# Mutating an antibody Fv against a Streptomyces DUF952 domain-containing protein

The DUF952 domain-containing target had the sequence: MIFHVVPLDDWLLAPDRPYSPRVLAEDGFIPCTADEQHALAVADTRFRAAVGPVMALMIDEQRLDARVRWEPAPLIYGRVNRSAVAGMLEVRRDAEGRALALALWS

The starting heavy chain (HC) and light chain (LC), each numbered sequentially, were: VH: EVQLLESGPELVRLGASVKVSCKASGYTFTFVLMYWVKQSHGKSLEWIGYILTYNDRTSYNQKFKGKATLTVDKSSSTAFMHLNSLTSEDSAVYYCARGSNELIIALIFEYWGQGTSVTVSS VL: DIVMTQAAPSVPVTPGESVSISCRSSKSLHEEDEPDQLYWFLQRPGQSPQLLIYRASDRYSGVPDRFSGSGSGTAFTLRISKVEAEDVGVYYCMQNHESPFTFGGGTKLDVK

Co-folded model of the target and the binder:
């Protein structure tokens, strides 16, 4: 299981297509984390100013169509087929946007 | 279990409007892609568009822009399709449909309503 | 718009036999490192369509093994082995490779 932090609105931007974030076009890969702790850290450092829900996608590498490389963090070299997402966690944030915890979305 | 219940048959006059409803049950309506599909008598299926219930974002088949308007009422868990300026070519069965997962949206057209027959009379 | 063509409007079949239904697209549905976005639906008489196959070859949950999808690019096939009386209806292919989503004209399976 690998994790990708994304604002919910960005995940839902083209919901009828494989997920293709701007970073894929710019950098050639989608950065992920190996665990929830590092996902929480990414949310805290890079998504403090995000408006609306911020999610950590739980991605099953075995269900991905795209290749994953570990360098040393996991990087997805292609679009994410939405069927590869096994679940989502909400980043609970305080009033300043600090990432406090990952919780099941309900 | 996911269920989509559409409104009953409509007989409407040329040039009038009609509003078809699709009531969803068996899950939370917050993060749903609702699709609409037209089937003319004895003909194939045509995709009309979808609406995302989270933020009311729509996407339309260009053929139906100006003809169809998609809306949702979250409080009643109901999606709506409004057809305006009806002609005989609008006579068809109209289906609502949705995918499998609220947020993941891995499949489209997994669940279908029973269809609503719209007949445009002169 | 991508035109989806099902050349056979109907196919007669005897229960227990196998049948193949063809679908062609006016454009390749292939993208690098992705499955072809090709769906198959069955519409039984008087019913709504139901999903059989997605991503060209993946069976939807609960669909019997006798249904299989194959093909890539511009040519796709739905195979039904050991056809049963309940398999009667119209079979549609559909692409969601690009907007608008488009359906084939349908192929009626006439079970004798």
């Amino acid at each position: 299981m690998i994790f990708h932090v994304v604002p919910l609105d960005d995940w839902l931007l083209a919901p009828d297509r494989p997920y293709s974030p701007r970073v894929l076009a710019e950098d050639g890969f989608i950065p992920c984390t190996a665990d929830e702790q590092h996902a929480l850290a990414v949310a805290d450092t890079r998504f403090r100013a995000a408006v609306g829900p911020v999610m950590a996608l739980m991605i099953d590498e075995q269900r991905l169509d795209a290749r994953v490389r570990w360098e040393p963090a996991p990087l997805i070299y292609g679009r994410v087929n939405r069927s590869a997402v096994a679940g989502m966690l909400e980043v609970r944030r305080d009033a300043e946007g600090r990432a406090l915890a990952l919780a099941l979305w309900s | 279990e996911v269920q989509l219940l559409e409104s009953g048959p409509e007989l409407v006059r040329l040039g009038a409007s009609v509003k078809v409803s699709c009531k969803a049950s068996g899950y939370t309506f917050t993060f749903v892609l609702m699709y609409w599909v037209k089937q003319s008598h004895g003909k194939s299926l045509e995709w009309i568009g979808y609406i995302l219930t989270y933020n009311d974002r729509t996407s339309y088949n260009q053929k139906f822009k100006g003809k169809a308007t998609l809306t949702v009422d979250k409080s009643s868990s109901t999606a709506f399709m409004h057809l305006n300026s009806l002609t005989s070519e609008d006579s068809a069965v109209y289906y609502c449909a949705r995918g499998s997962n609220e947020l993941i949206i891995a499949l489209i057209f997994e669940y279908w309503g029973q269809g609503t027959s719209v007949t445009v009379s002169s | 718009d991508i035109v989806m063509t099902q050349a056979a409007p109907s196919v007669p079949v005897t229960p227990g036999e196998s049948v193949s239904i063809s679908c062609r697209s006016s454009k390749s549905l292939h993208e690098e490192d992705e499955p072809d976005q090709l769906y198959w639906f069955l519409q039984r008489p008087g019913q709504s369509p139901q999903l059989l196959i997605y991503r060209a070859s993946d069976r939807y949950s609960g669909v019997p093994d006798r249904f299989s999808g194959s093909g890539s690019g511009t040519a796709f096939t739905l195979r039904i082995s050991k056809v049963e009386a309940e398999d009667v209806g119209v079979y549609y292919c559909m692409q969601n490779h690009e907007s608008p989503f488009t359906f084939g004209g349908g192929t009626k399976l006439d079970v004798k």

All structures and changes in binding described here were predicted by computation, and none was measured.

## CDR-H1 and the LC loops

In the first round, HC Leu33Ile in CDR-H1 scored below the starting sequence and was discarded. Neither design could be placed reliably on the target, so no contacts explained the difference.

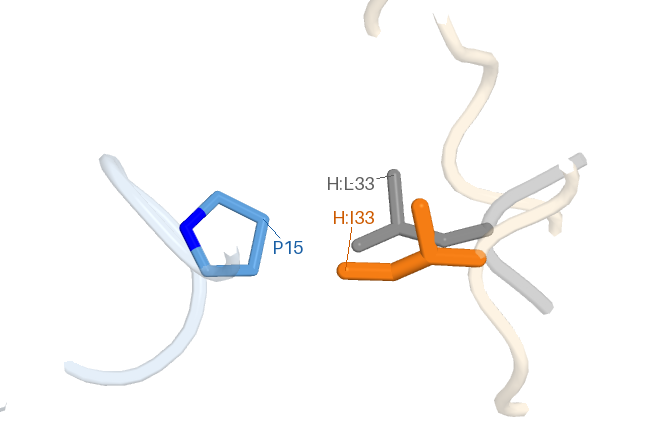
HC Leu33Ile near target Pro15, with the old side chain in gray, the new one in orange and the target in blue. Dashes in these pictures mark polar contacts in a single prediction; the text follows the consensus of the predictions, so the two can differ.

Round 2 combined LC Pro35Lys in CDR-L1 with LC Phe101Asn in CDR-L3, and predicted binding was greatly improved. A credible complex emerged, in which LC Lys35 grazed target Asp65 and LC Asn101 grazed target Arg17. Such light contacts hardly explained the gain, and neither mutation could be credited alone. Both entered the parent sequence, the best design so far.

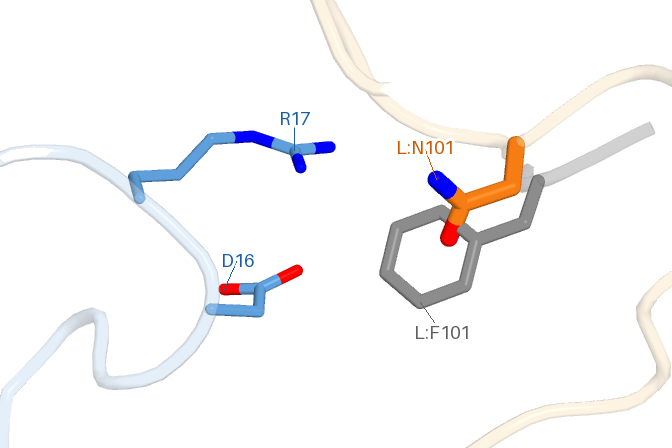
LC Phe101Asn with target Asp16 and Arg17.

## CDR-H3 and the surrounding loops

HC Ile104Tyr, tried in CDR-H3 in round 3, was predicted to be harmful. Isoleucine had rested against target Val85, and tyrosine reached Gly87 and Met88 as well, but LC Asp33 lost its salt bridge to target Arg67. The larger ring may have shifted the Fv, gaining local contact at a cost elsewhere.

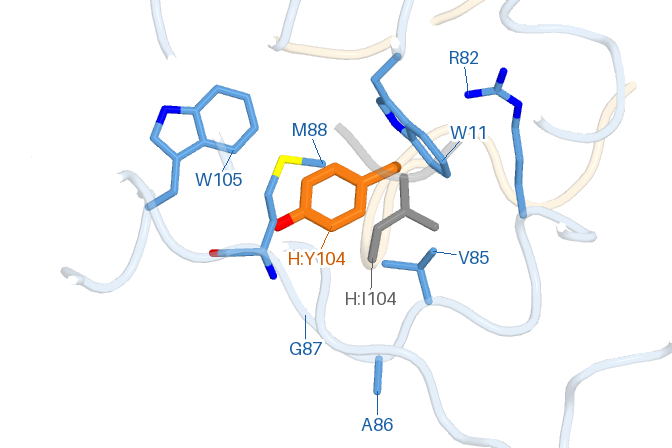
HC Ile104Tyr among target residues including Val85, Gly87 and Met88.

In round 4, HC Leu33Phe scored far below the parent sequence. Leucine had lain against target Pro15 and Asp16, whereas phenylalanine kept only Pro15. New contacts from HC Ile104 to target Gly87 and from LC Arg55 to target Ser83 did not compensate. The rigid ring probably fitted this target loop less well than leucine.

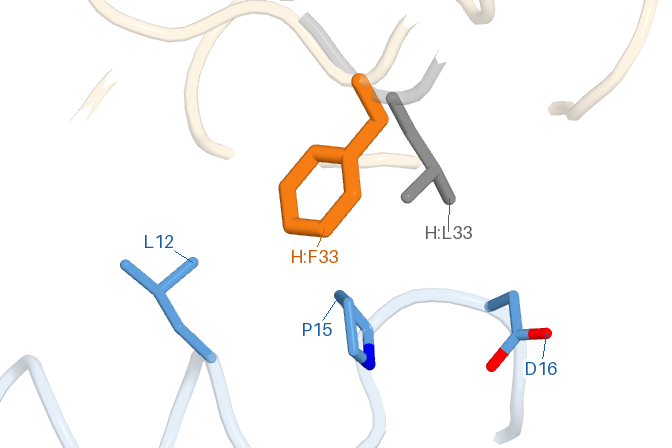
HC Leu33Phe with target Leu12, Pro15 and Asp16.

The modelled interaction weakened with LC Asp33Lys in round 5. This CDR-L1 aspartate had formed a salt bridge with target Arg67, and lysine put a positive charge beside the same arginine, presumably turning attraction into repulsion. Aspartate was retained.

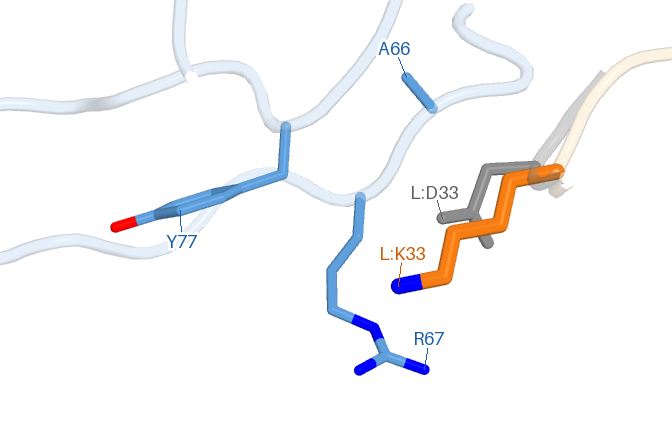
LC Asp33Lys with target Ala66, Arg67 and Tyr77.

Round 6 introduced HC Leu103Met in CDR-H3, which improved predicted binding and was carried forward. Methionine preserved leucine's contacts with target Leu8, Met88 and Trp105 and its backbone hydrogen bond to Trp11, while also reaching Met55. Its longer, unbranched side chain plausibly followed this hydrophobic patch more closely. HC Phe31 also gained contact with target Leu12, and HC Ile104 with target Met88, although HC Arg57 lost a hydrogen bond to the target's Leu12 backbone.

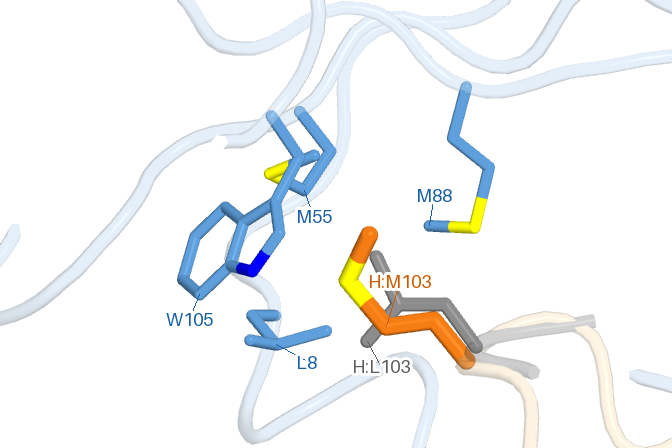
HC Leu103Met with target Leu8, Met55, Met88 and Trp105.

With HC Arg57Ser in round 7, predicted binding was essentially unchanged, and the parent sequence stood. The CDR-H2 arginine had leaned on target Leu13 and hydrogen-bonded to its backbone, while serine made no lasting contact. Those interactions apparently contributed little overall.

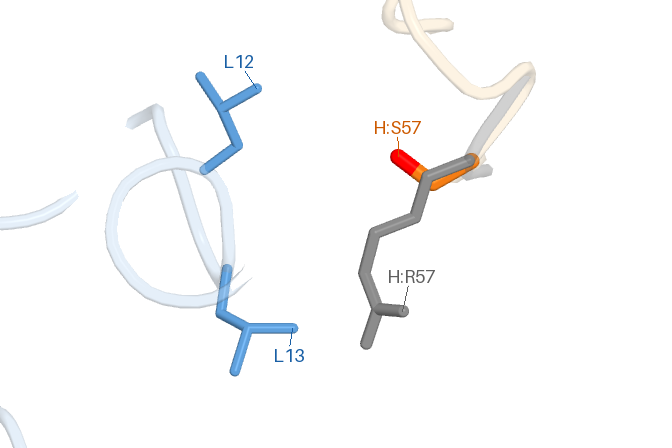
HC Arg57Ser with target Leu12 and Leu13.

## CDR-L2 and CDR-L1

In round 8, LC Arg55Ala made the Fv much less likely to bind, by the model. Shortening this CDR-L2 side chain removed its salt bridge to target Asp65 and left it without a stable partner. HC Met103 also lost target Met55, and HC Ile104 exchanged contact with target Met88 for Arg82, suggesting that the bridge helped seat the whole Fv.

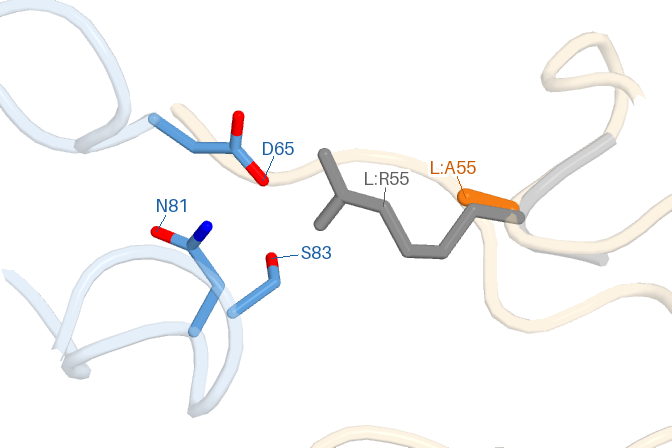
LC Arg55Ala with target Asp65, Asn81 and Ser83.

LC Arg55Phe followed in round 9 and sharply reduced predicted binding. The bridge to target Asp65 vanished with nothing in its place, HC Met103 lost target Leu8 and Met55, and HC Ile104 lost target Met88. Since neither a small nor a bulky neutral residue could substitute, arginine's charge and reach were probably what mattered, and it was kept.

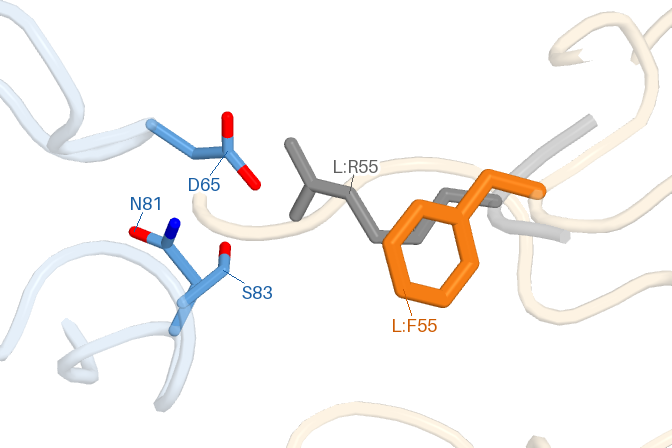
LC Arg55Phe with target Asp65, Asn81 and Ser83.

Round 10 tested LC His30Asp in CDR-L1, which scored above the parent sequence and replaced it. Neither residue contacted the target consistently, so the effect appeared indirect. LC Glu31 gained a salt bridge to target Arg79, LC Asp33 met target Gly78, and HC Leu52 met target Pro15, while LC Asn96 lost a hydrogen bond to the target's Asp16 backbone. The added negative charge may have helped orient this acidic loop toward Arg79.

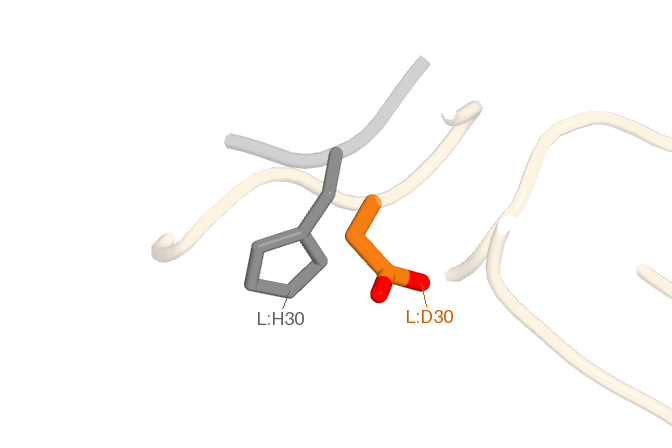
LC His30Asp, with no target residue near enough to be drawn.

## Loops facing target Pro15 and Arg79

Round 11 paired HC Leu52Tyr with LC Asp33Ser, and the modelled interaction became far weaker. HC Leu52 had sat against target Leu12 and Pro15. LC Asp33 had touched target Ala66, Gly78 and Arg79, forming both a salt bridge to that arginine and a hydrogen bond to its backbone. The variant had no reliable binding geometry and was dropped. Crowding by tyrosine, loss of the charge, or both could have been responsible.

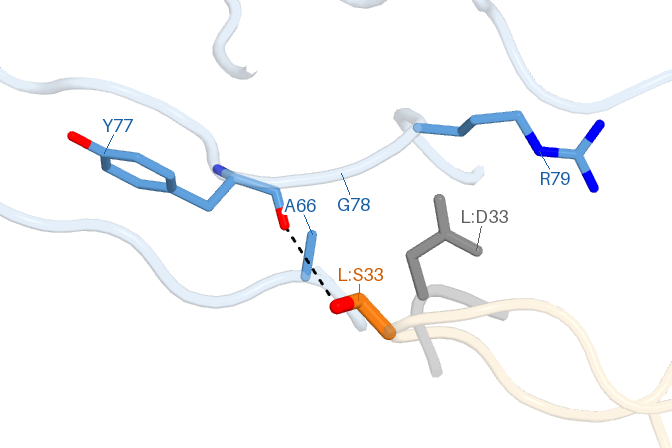
LC Asp33Ser with target Ala66, Tyr77, Gly78 and Arg79.

HC Glu102Val, in round 12, was predicted to be very harmful. The CDR-H3 glutamate had no persistent target contact, whereas valine settled against target Leu12 and Pro15, and LC Asn96 regained its bond to the target's Asp16 backbone. However, HC Phe31 lost target Leu8, and HC Tyr50 lost both its contact with target Pro15 and its hydrogen bond to Asp16. The new hydrophobic contact seemed to displace more valuable ones, and it was not adopted.

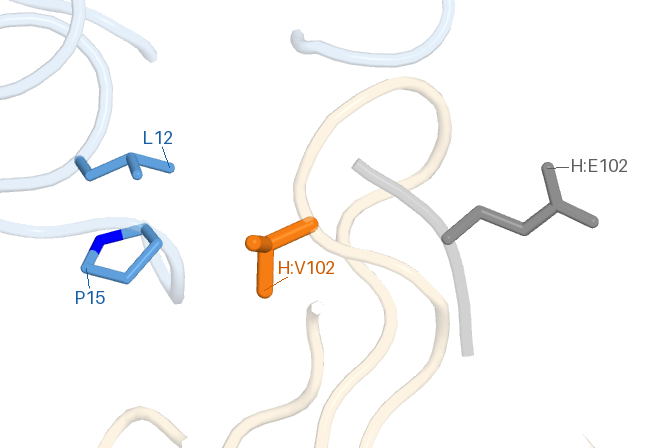
HC Glu102Val with target Leu12 and Pro15, the old binder superimposed on the new pose.

In round 13, LC Glu34Phe scored about level with the parent sequence and was not carried forward. Phenylalanine kept glutamate's contact with target Pro18 but traded the Arg79 salt bridge for contact with Asn81. LC Lys35 came against target Asp65 and LC Arg55 hydrogen-bonded to target Ser83, while HC Leu33 lost target Asp16. The bridge was perhaps dispensable because LC Glu31 and Asp33 also paired with target Arg79.

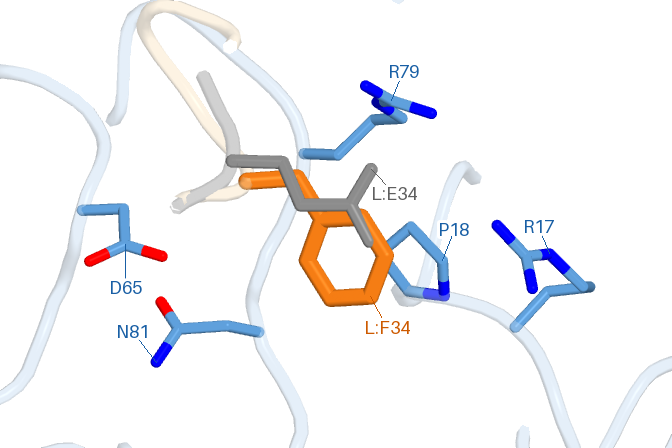
LC Glu34Phe among target residues including Pro18, Arg79 and Asn81.

Predicted binding was reduced by LC Asn101Tyr in round 14. Asparagine had only brushed target Arg17, while tyrosine pressed against Asp16 and hydrogen-bonded to it. LC Glu34 gained a salt bridge to target Arg17, and LC Asn96 a bond to the target's Asp16 backbone. Yet HC Leu52 lost target Pro15 and HC Ile104 lost target Met88, so the polar gains may have cost hydrophobic fit. Asparagine stayed.

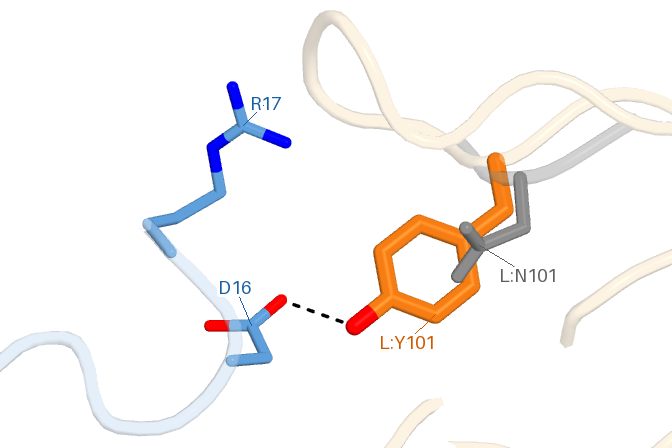
LC Asn101Tyr with target Asp16 and Arg17.

## CDR-H1 and CDR-H2

Round 15 brought together HC Phe29Leu and HC Asn55Arg, and by the model the pair made binding less likely. HC position 29 had no stable target contact before or after. Unlike the asparagine, HC Arg55 reached the target, forming a salt bridge with Asp9, to which HC Tyr54 and Arg57 also gained hydrogen bonds. Meanwhile, HC Tyr50 lost its bond to target Asp16, and HC Arg57 no longer lay against target Leu13. CDR-H2 may have been drawn toward Asp9, but the two mutations could not be judged separately, and both were discarded.

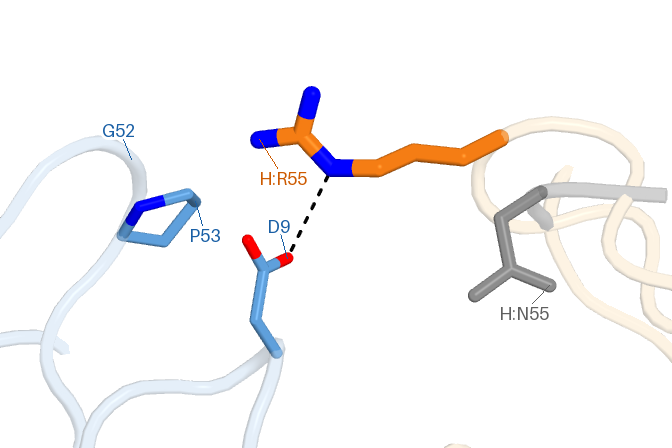
HC Asn55Arg with target Asp9, Gly52 and Pro53.

In round 16, HC Leu33Pro scored far below the parent sequence. Leucine had contacted target Pro15 and Asp16, but the proline variant could not be positioned with confidence. Proline restricts the backbone and lacks an amide hydrogen, so it may have distorted CDR-H1 besides removing leucine's contacts.

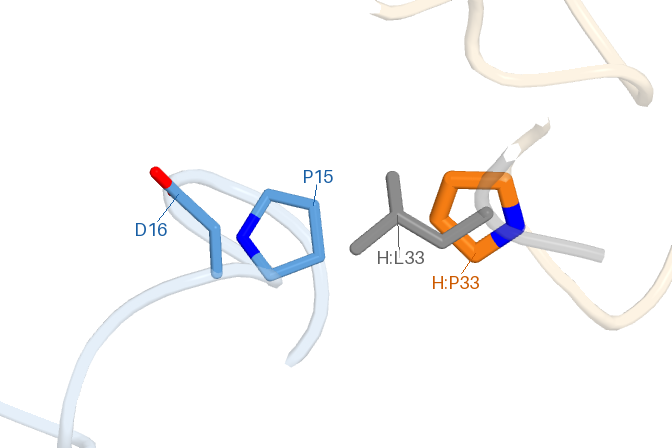
HC Leu33Pro with target Pro15 and Asp16, the variant superimposed on the parent sequence's pose.

## The interface as a whole

The best design came from round 10. It carried HC Leu103Met with LC His30Asp, Pro35Lys and Phe101Asn, had a confidently predicted interface, and scored far above the starting sequence.

Its sequence was: VH: EVQLLESGPELVRLGASVKVSCKASGYTFTFVLMYWVKQSHGKSLEWIGYILTYNDRTSYNQKFKGKATLTVDKSSSTAFMHLNSLTSEDSAVYYCARGSNEMIIALIFEYWGQGTSVTVSS VL: DIVMTQAAPSVPVTPGESVSISCRSSKSLDEEDEKDQLYWFLQRPGQSPQLLIYRASDRYSGVPDRFSGSGSGTAFTLRISKVEAEDVGVYYCMQNHESPNTFGGGTKLDVK

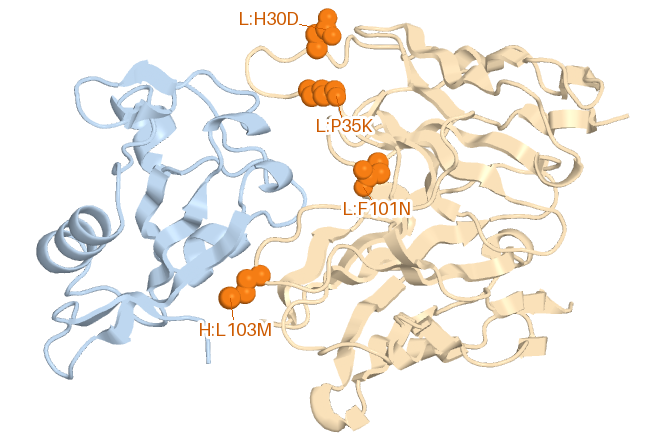
The whole complex, with the target in pale blue, the binder in pale orange and side chains differing from the start as orange spheres.

On the HC, the predictions favored aliphatic side chains at the CDR-H3 contacts: flexible Met103 against target Leu8, Met55, Met88 and Trp105, and Ile104 against target Val85 and Met88. HC Phe31 and Tyr54 covered target Leu8 and Leu12, although neither was varied. The target loop at Pro15 and Asp16 was held by HC Leu33, Tyr50 and Leu52, with leucine preferred at position 33 over isoleucine, phenylalanine and proline.

On the LC, the predictions favored complementary charge: Arg55 opposite target Asp65, and an acidic CDR-L1 in which Glu31 and Asp33 paired with target Arg79 and Asp30 seemed to help indirectly. LC position 101 suited asparagine better than tyrosine, while LC Glu34 and HC Arg57 each tolerated the one replacement tried.

The changes to avoid, by the model, were removing the charge of LC Arg55, reversing that of LC Asp33, placing valine at HC position 102, and adding aromatic bulk at HC positions 33 or 104. New contacts often failed to improve predicted binding when established ones were lost elsewhere.